# A nanobody interface with a Sphingomonas DUF2604 protein

The target was a DUF2604 domain-containing protein from Sphingomonas, possibly a single domain of it.

Target sequence: MSNSDNGHGGQDNKFEVTVSFNGINKPLEVNKNQAVQSVIPRALELFHQSGDTVGLFLGGTELQPHNSVEDSGITPGAVLILRPRQVRGG

Starting nanobody: QVQLVESGGGLVRTGGSLRLSCAASGSIFNIDSAKWYRQAPGLQREWIATIFTGGTTYYASSVEGRFTGSRENEETVYLYLNNLEPEDTAVYYCEVVDGYNFPKYWGQGTQVTVSS

Structure prediction before any mutation:
């Protein structure tokens, strides 16, 4: 890890994704450094939802809460789906 | 300017324990996540643990059951290393993402050396 990137955040790391819930799409701004666990509440707020029974999915795969947006493979323009957590593969 | 400082490393024998600390020297607005990594000479950096604001913690399989991450406050994070083995020898780094605009900070690391 290079010290030149230490403390770097803000606009260079932000981008827009689409969150889909029950067939309705809304935009959400995310940061590549952000943990998926902190994205989920923001996504729920878009649809006036709350609770902990939903997960966030990319391409059919439930994203791991501990991974960053970047480590999860989320790129600009990605479509993320809010839906009930998978308790088994699925 | 925020600096993270890792400390608590040292030389211990196989089976020993250490507590590593990660402390901020400036204002972090709100921790999004705190992570521990380690790197041995000639190897890629290895993720070990992630600690979230609410205390939820995730571990790599290589250390689960032996290492415990915790958070004291918004400025200090710990990693408890138990049942250490020579293969745990590495420089241990702390990485924090602030929840305000998500800047990422890391320190210079602290050396852990486990002797047989």
């Amino acid at each position: 890890m290079s010290n030149s990137d230490n403390g770097h955040g803000g606009q260079d790391n932000k981008f827009e994704v689409t969150v889909s819930f029950n067939g309705i799409n809304k935009p959400l701004e995310v940061n590549k450094n952000q943990a998926v666990q902190s994205v989920i509440p923001r996504a729920l707020e878009l649809f006036h939802q709350s609770g902990d029974t939903v997960g966030l999915f990319l391409g059919g795969t439930e994203l791991q809460p501990h991974n960053s947006v970047e480590d999860s493979g989320i790129t600009p323009g990605a479509v993320l789906i809010l839906r009930p957590r998978q308790v088994r593969g699925g | 300017q925020v600096q993270l400082v890792e400390s608590g490393g040292g030389l211990v024998r196989t089976g020993g324990s250490l507590r590593l600390s990660c402390a901020a020297s400036g204002s972090i607005f709100n921790i999004d996540s705190a992570k521990w990594y380690r790197q041995a000479p000639g190897l890629q950096r290895e993720w070990i643990a992630t600690i979230f604001t609410g205390g939820t913690t995730y571990y790599a399989s290589s250390v689960e059951g032996r290492f415990t991450g915790s958070r004291e406050n918004e400025e200090t994070v710990y990693l408890y290393l138990n049942n250490l083995e020579p293969e745990d020898t590495a420089v241990y780094y702390c990485e924090v993402v602030d929840g305000y605009n998500f800047p990422k900070y890391w320190g210079q690391g602290t050396q852990v050396t486990v002797s047989s």

The target's site combined its N-terminus, around Met1 to Gly7, a largely polar stretch from Asn31 to Ser38, and a loop bearing Pro65, His66 and Ser68. Numbering runs sequentially along each chain and follows no antibody scheme. Structures and outcomes were computed rather than measured, so every verdict on binding is a prediction from a scored model.

## CDR3 and the contacts around target His66

The starting nanobody served as the first template, meaning the best design so far. A variant with Thr50→Arg, Lys104→Glu and Tyr105→Phe ranked far lower. Thr50 had rested against target His66, Lys104 against target Asn33, and Tyr105 against target Gly7. Crowding at 50 or charge reversal at 104 could have been responsible, but no reliable pose emerged.

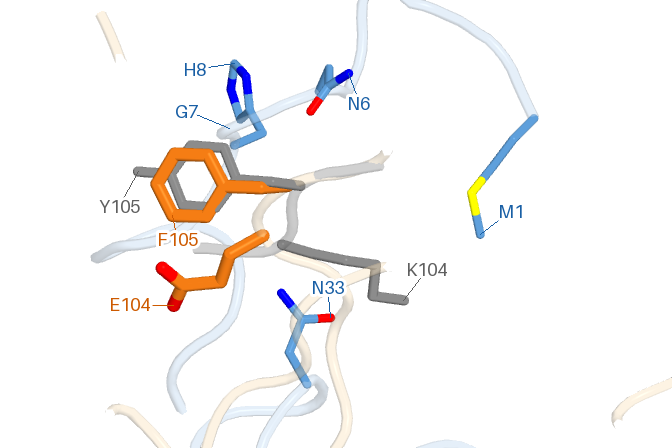
Lys104→Glu and Tyr105→Phe overlaid on the template's pose near target Gly7 and Asn33, with old side chains gray, new ones orange and target residues blue. Dashes in these pictures mark polar contacts in a single prediction; the description keeps to bonds found in a majority of the models.

Thr50→His, Phe102→Tyr and Pro103→Asn together were predicted to bind worse. Besides altering the contact with target His66, they changed residues lying against target Asn31, Gln34 and Gly7. The variant's placement was too uncertain to reveal a cause.

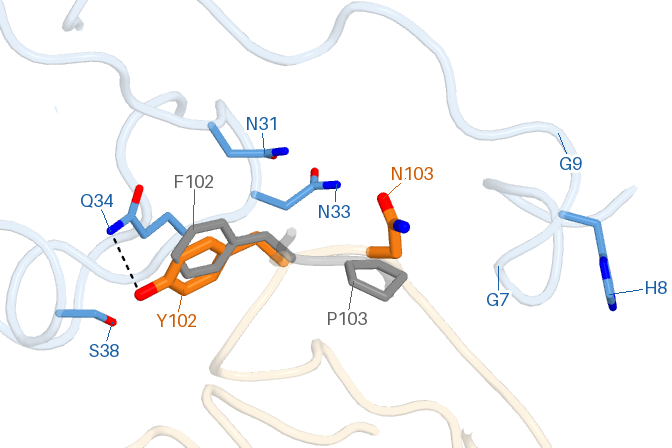
Phe102→Tyr and Pro103→Asn beside target Gly7, Asn31 and Gln34.

With Lys35→Arg and Phe102→Tyr, the modelled interface improved, and this became the template. Lys35 had only grazed the target, whereas the longer arginine hydrogen-bonded to the backbone of target His66. Tyr102 kept the phenylalanine's contacts and added a hydrogen bond to target Gln34. Either bond may have helped.

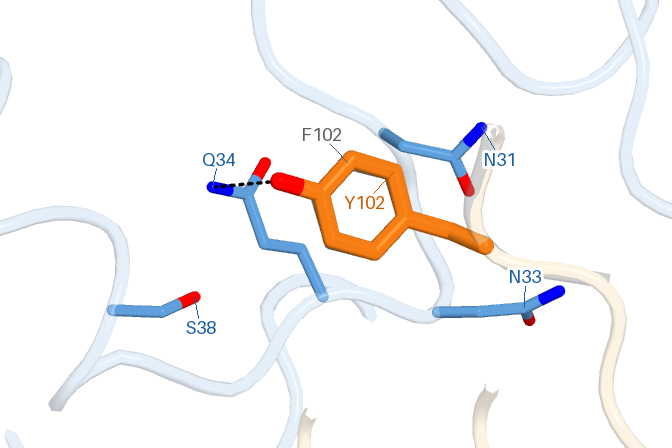
Phe102→Tyr beside target Asn31, Asn33 and Gln34.

## The target's polar stretch and N-terminus

Asp32→Gly, Thr50→Ala and Tyr105→His underperformed badly in silico. Asp32 had hydrogen-bonded to target Ser38 and the backbone of target Ala35. Glycine removed that side chain, and alanine offered target His66 less surface, although the resulting geometry remained unresolved.

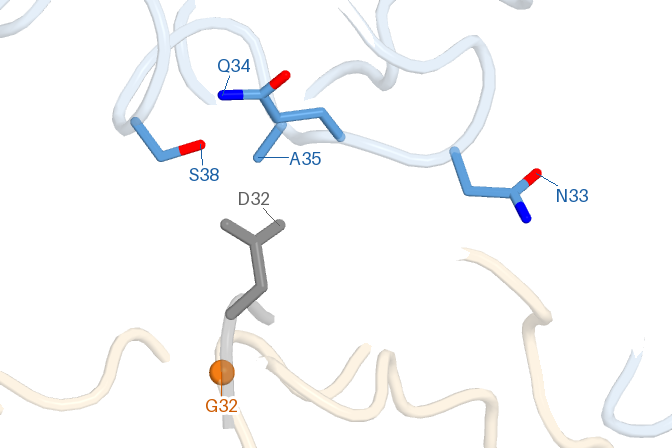
Asp32→Gly on the template's pose, near target Ala35 and Ser38.

The pair Glu95→Phe and Tyr105→Thr was far inferior by the score. Glu95 had brushed target Met1, and Tyr105 had covered target Gly7. Glycine leaves its backbone accessible to a flat ring, so losing tyrosine may have mattered, but there was no dependable pose to check.

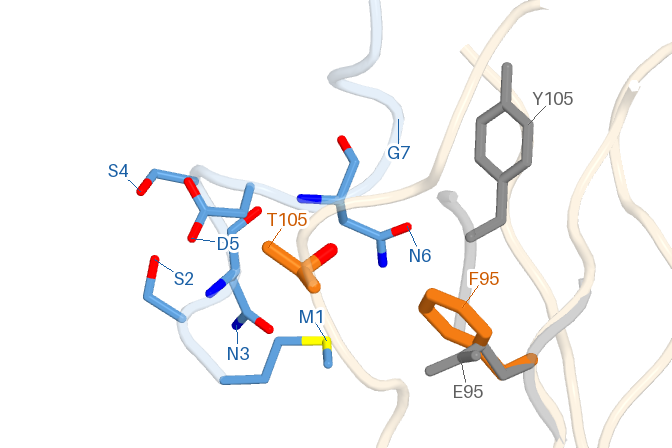
Glu95→Phe and Tyr105→Thr on the template's pose, near target Met1 and Gly7.

Predicted binding fell sharply with Phe52→Lys and Thr56→Pro. Phe52 had lain against target Ala35, Gln37 and His66, while Thr56 scarcely reached that glutamine. The variant could not be placed with confidence; perhaps the new charge was poorly accommodated, or proline distorted CDR2.

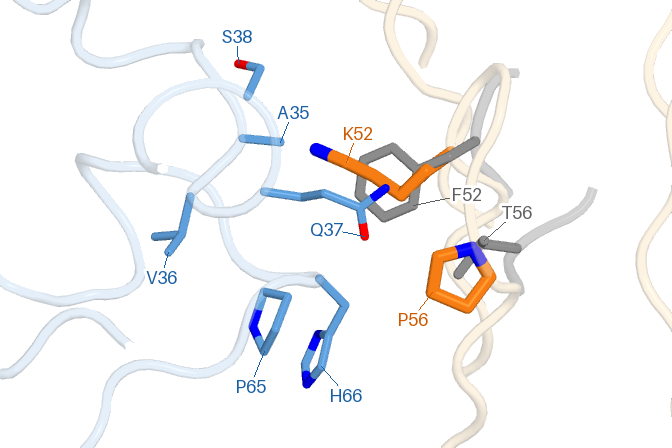
Phe52→Lys and Thr56→Pro on the template's pose, near target Ala35, Gln37 and His66.

Arg35→Pro with Tyr102→Pro also ranked much lower. The replaced residues had bonded to target His66, Asn33 and Gln34. Proline cannot donate hydrogen bonds and constrains the backbone, a plausible explanation in the absence of a trustworthy pose.

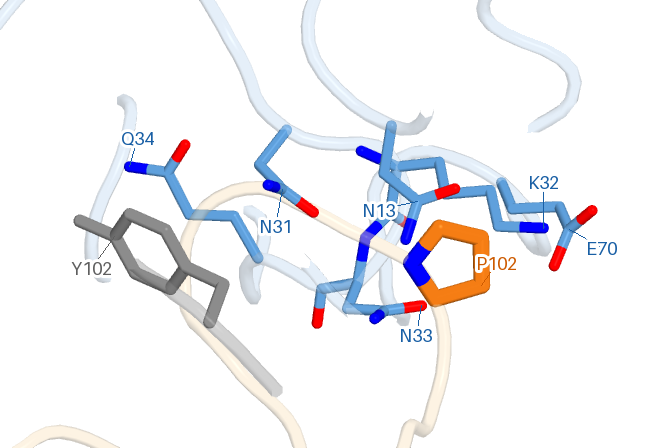
Tyr102→Pro on the template's pose, near target Asn31, Asn33 and Gln34.

The modelled interface deteriorated greatly under Ser33→Phe, Val97→Asp and Pro103→Glu. Ser33 had skimmed target Ala35, Val97 had met target Asn33, and Pro103 had met target Gly7. No clear binding mode emerged, possibly because of added bulk or the cost of burying carboxylates.

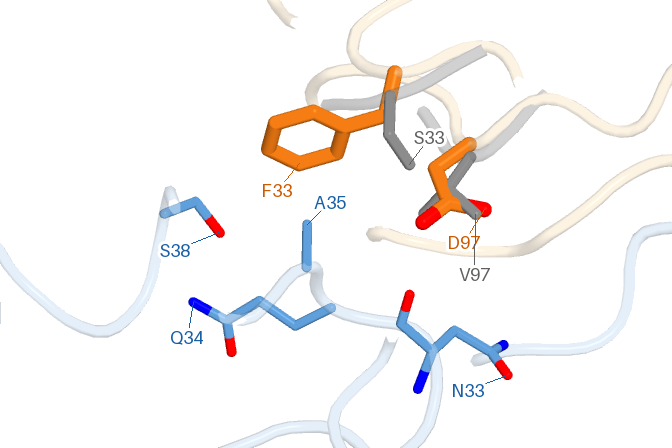
Ser33→Phe and Val97→Asp on the template's pose, near target Asn33 and Ala35.

## The surface between target Gln37 and His66

Phe52→Val with Pro103→Ala outperformed the template in silico and replaced it. Valine retained only the packing against target Gln37, and alanine made just glancing contact around target Gly7. Framework Tyr93 gained contact with target Met1. The reduced contacts at the swapped positions do not explain the gain.

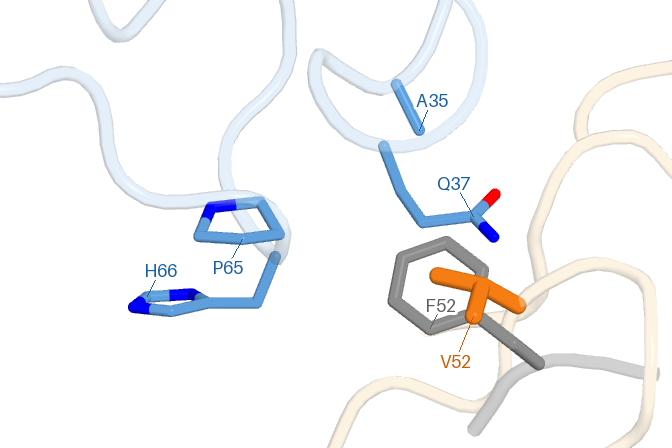
Phe52→Val beside target Ala35, Gln37 and His66.

Arg35→Trp, Thr53→Arg and Thr56→Ile ranked higher and were all carried forward. Tryptophan, a broad ring with a hydrogen-bond donor, kept the bond to the target's His66 backbone and the contact with its Ser68, and added packing against its Ala35. Ile56 reached target Gln37, as did Tyr58, while Arg53 found no lasting partner. Lys104 gained a backbone bond to target His8. The added contacts may have outweighed the loss of bonds from Asp32 to target Ala35 and from Tyr102 to target Gln34.

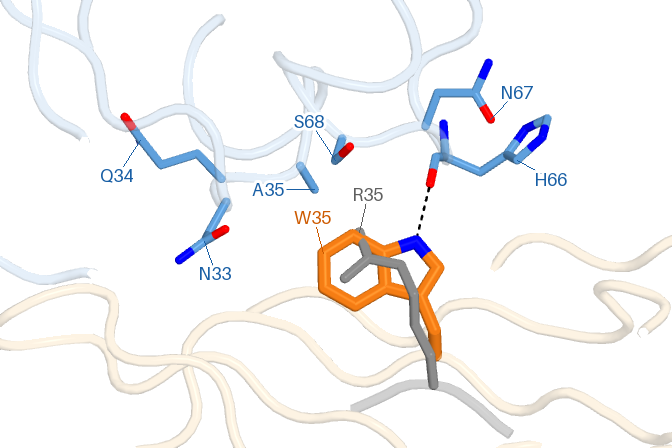
Arg35→Trp beside target Ala35, His66 and Ser68.

A variant with Ser33→Gln and Tyr58→Gln was predicted to bind far worse. Gln33 gained packing and a hydrogen bond at target Ala35. However, Tyr58 had spanned target Gln37, Pro65 and His66, and glutamine reached only the histidine. Asp32 also lost its bond to target Ser38. The new polar contacts apparently could not compensate.

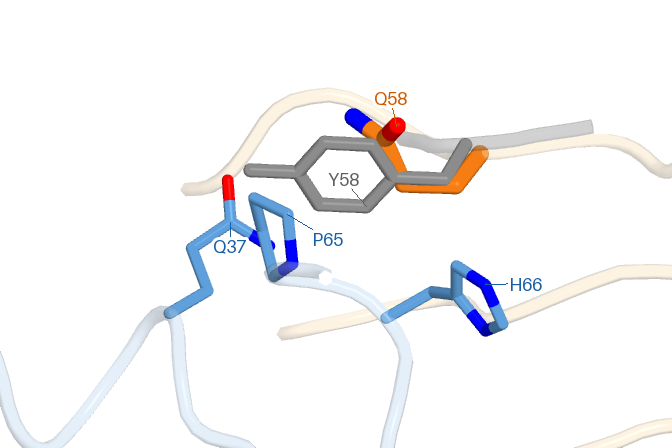
Tyr58→Gln beside target Gln37, Pro65 and His66.

Asp32→Glu, Thr50→Tyr and Lys104→His proved markedly inferior by the score. Asp32 had bonded to target Ser38, Thr50 to the target's His66 backbone, and Lys104, through its backbone, to target Gly7 and His8. Larger residues at 32 and 50 may not have fitted, though the pose was uncertain.

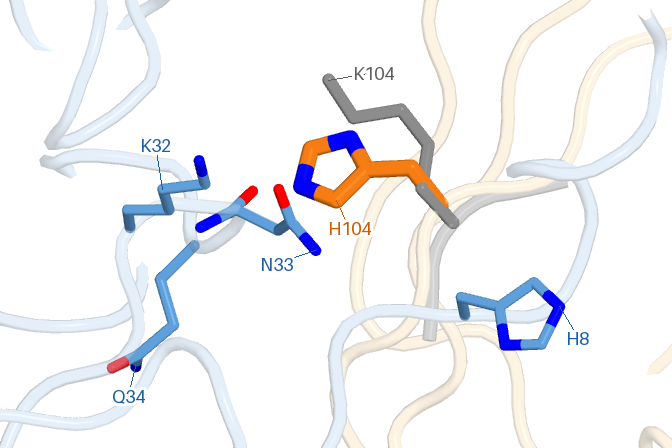
Lys104→His on the template's pose, near target His8 and Asn33.

## The CDRs along target Asn31 to Ser38

Ile56→Phe and the reversion Tyr102→Phe were predicted to bind better, giving a new template. Phe56 still lay against target Gln37, and Phe102 kept the contacts with target Asn31, Asn33 and Gln34. Lys104 lost its bond to target His8. These contacts leave the gain unexplained, although Tyr102 had already lost its extra hydrogen bond, so its hydroxyl was probably dispensable.

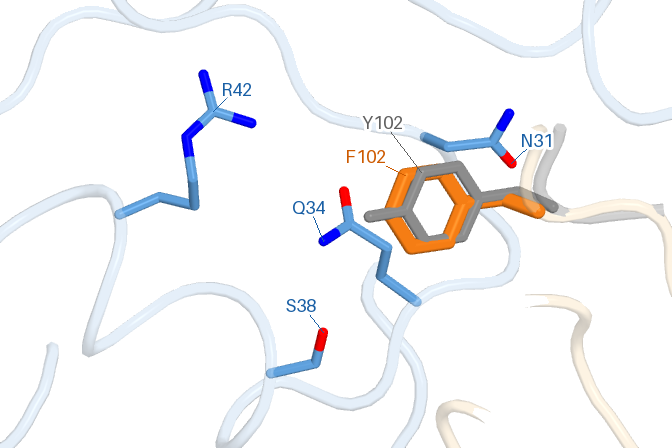
Tyr102→Phe beside target Asn31 and Gln34.

Asp32→Thr with Tyr58→Arg ranked far below the template. Thr32 lost the bond to target Ser38, and Arg58 kept only target His66 from the tyrosine's broad footprint. The pose shifted, and Val52 lost contact with target Ser38, suggesting that one or both original residues helped orient the nanobody.

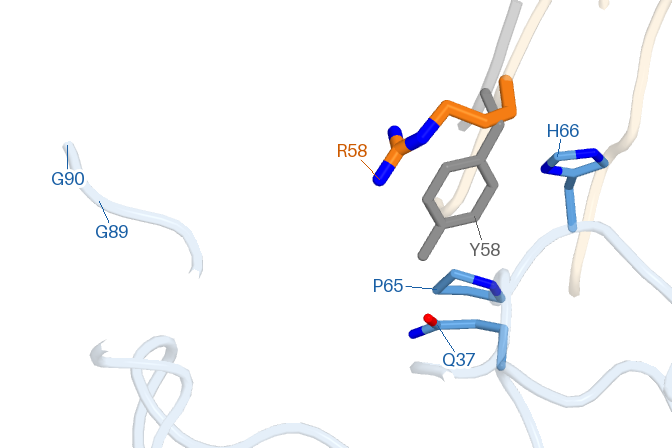
Tyr58→Arg beside target Gln37, Pro65, His66 and Gly90.

Under Trp35→Lys and Val52→Leu, the modelled interface deteriorated severely. Lysine traded the tryptophan's packing and hydrogen bond for a salt bridge with target Asp71. Leucine reached target Pro65 and His66, but Phe56 and Tyr58 both lost target Gln37. The salt bridge seemingly did not repay the lost aromatic contacts.

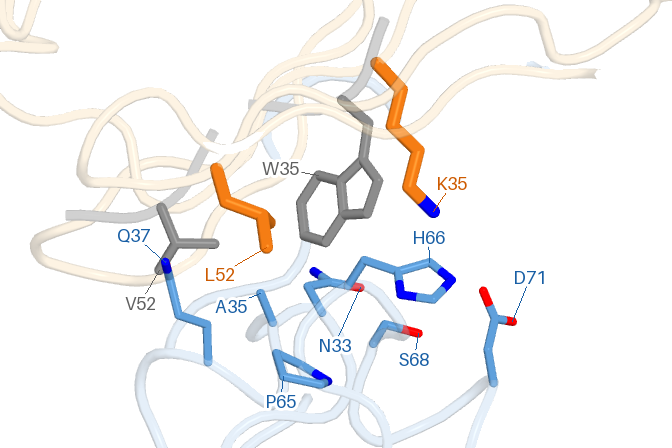
Trp35→Lys and Val52→Leu beside target Gln37, His66 and Asp71.

Asp32→Asn and Tyr58→Pro underperformed heavily in silico. Asparagine removed the charge facing target Ser38, and proline removed the aromatic ring spanning target Gln37, Pro65, His66 and Gly90. Either could have contributed, and no credible pose was found.

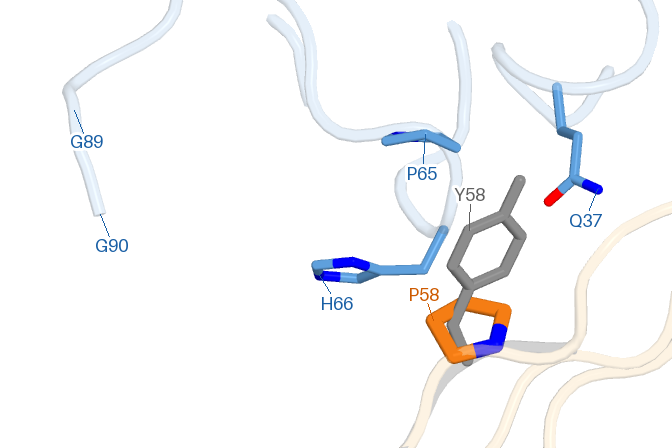
Tyr58→Pro near target Gln37, Pro65 and His66.

## The interface as a whole

The best design was the template produced by Ile56→Phe and Tyr102→Phe. It ranked far above the start, differing from it by Lys35→Trp, Phe52→Val, Thr53→Arg, Thr56→Phe and Pro103→Ala.

Final sequence: QVQLVESGGGLVRTGGSLRLSCAASGSIFNIDSAWWYRQAPGLQREWIATIVRGGFTYYASSVEGRFTGSRENEETVYLYLNNLEPEDTAVYYCEVVDGYNFAKYWGQGTQVTVSS

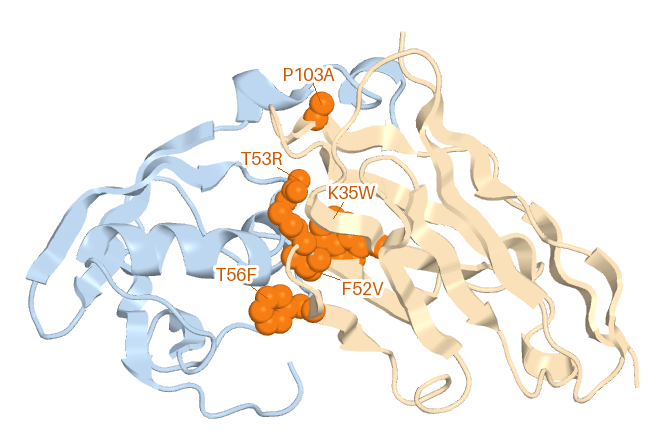
The final complex, with the target pale blue, the binder pale orange and side chains that differ from the start as orange spheres.

No swap was tested alone, so preferences at individual positions are inferences. The predictions favored aromatic packing supported by hydrogen bonds: Trp35 at the target's His66 backbone, Tyr58 across target Gln37, Pro65 and His66, and Phe56 with compact Val52 against target Gln37. They also favored keeping short, acidic Asp32 at target Ser38, and small Thr50 with Trp47 at target His66.

In CDR3, the favored design set nonpolar Val97 and Phe102 against the target's Asn31 to Gln34 stretch, while Ala103, Lys104, Tyr105 and framework Trp106 held the target's N-terminus. The predictions disfavored every combination that replaced Asp32, Thr50, Tyr58, Lys104 or Tyr105, introduced proline, or added acidic residues to CDR3. New polar contacts were likewise disfavored when they came at the expense of aromatic packing at 35 or 58.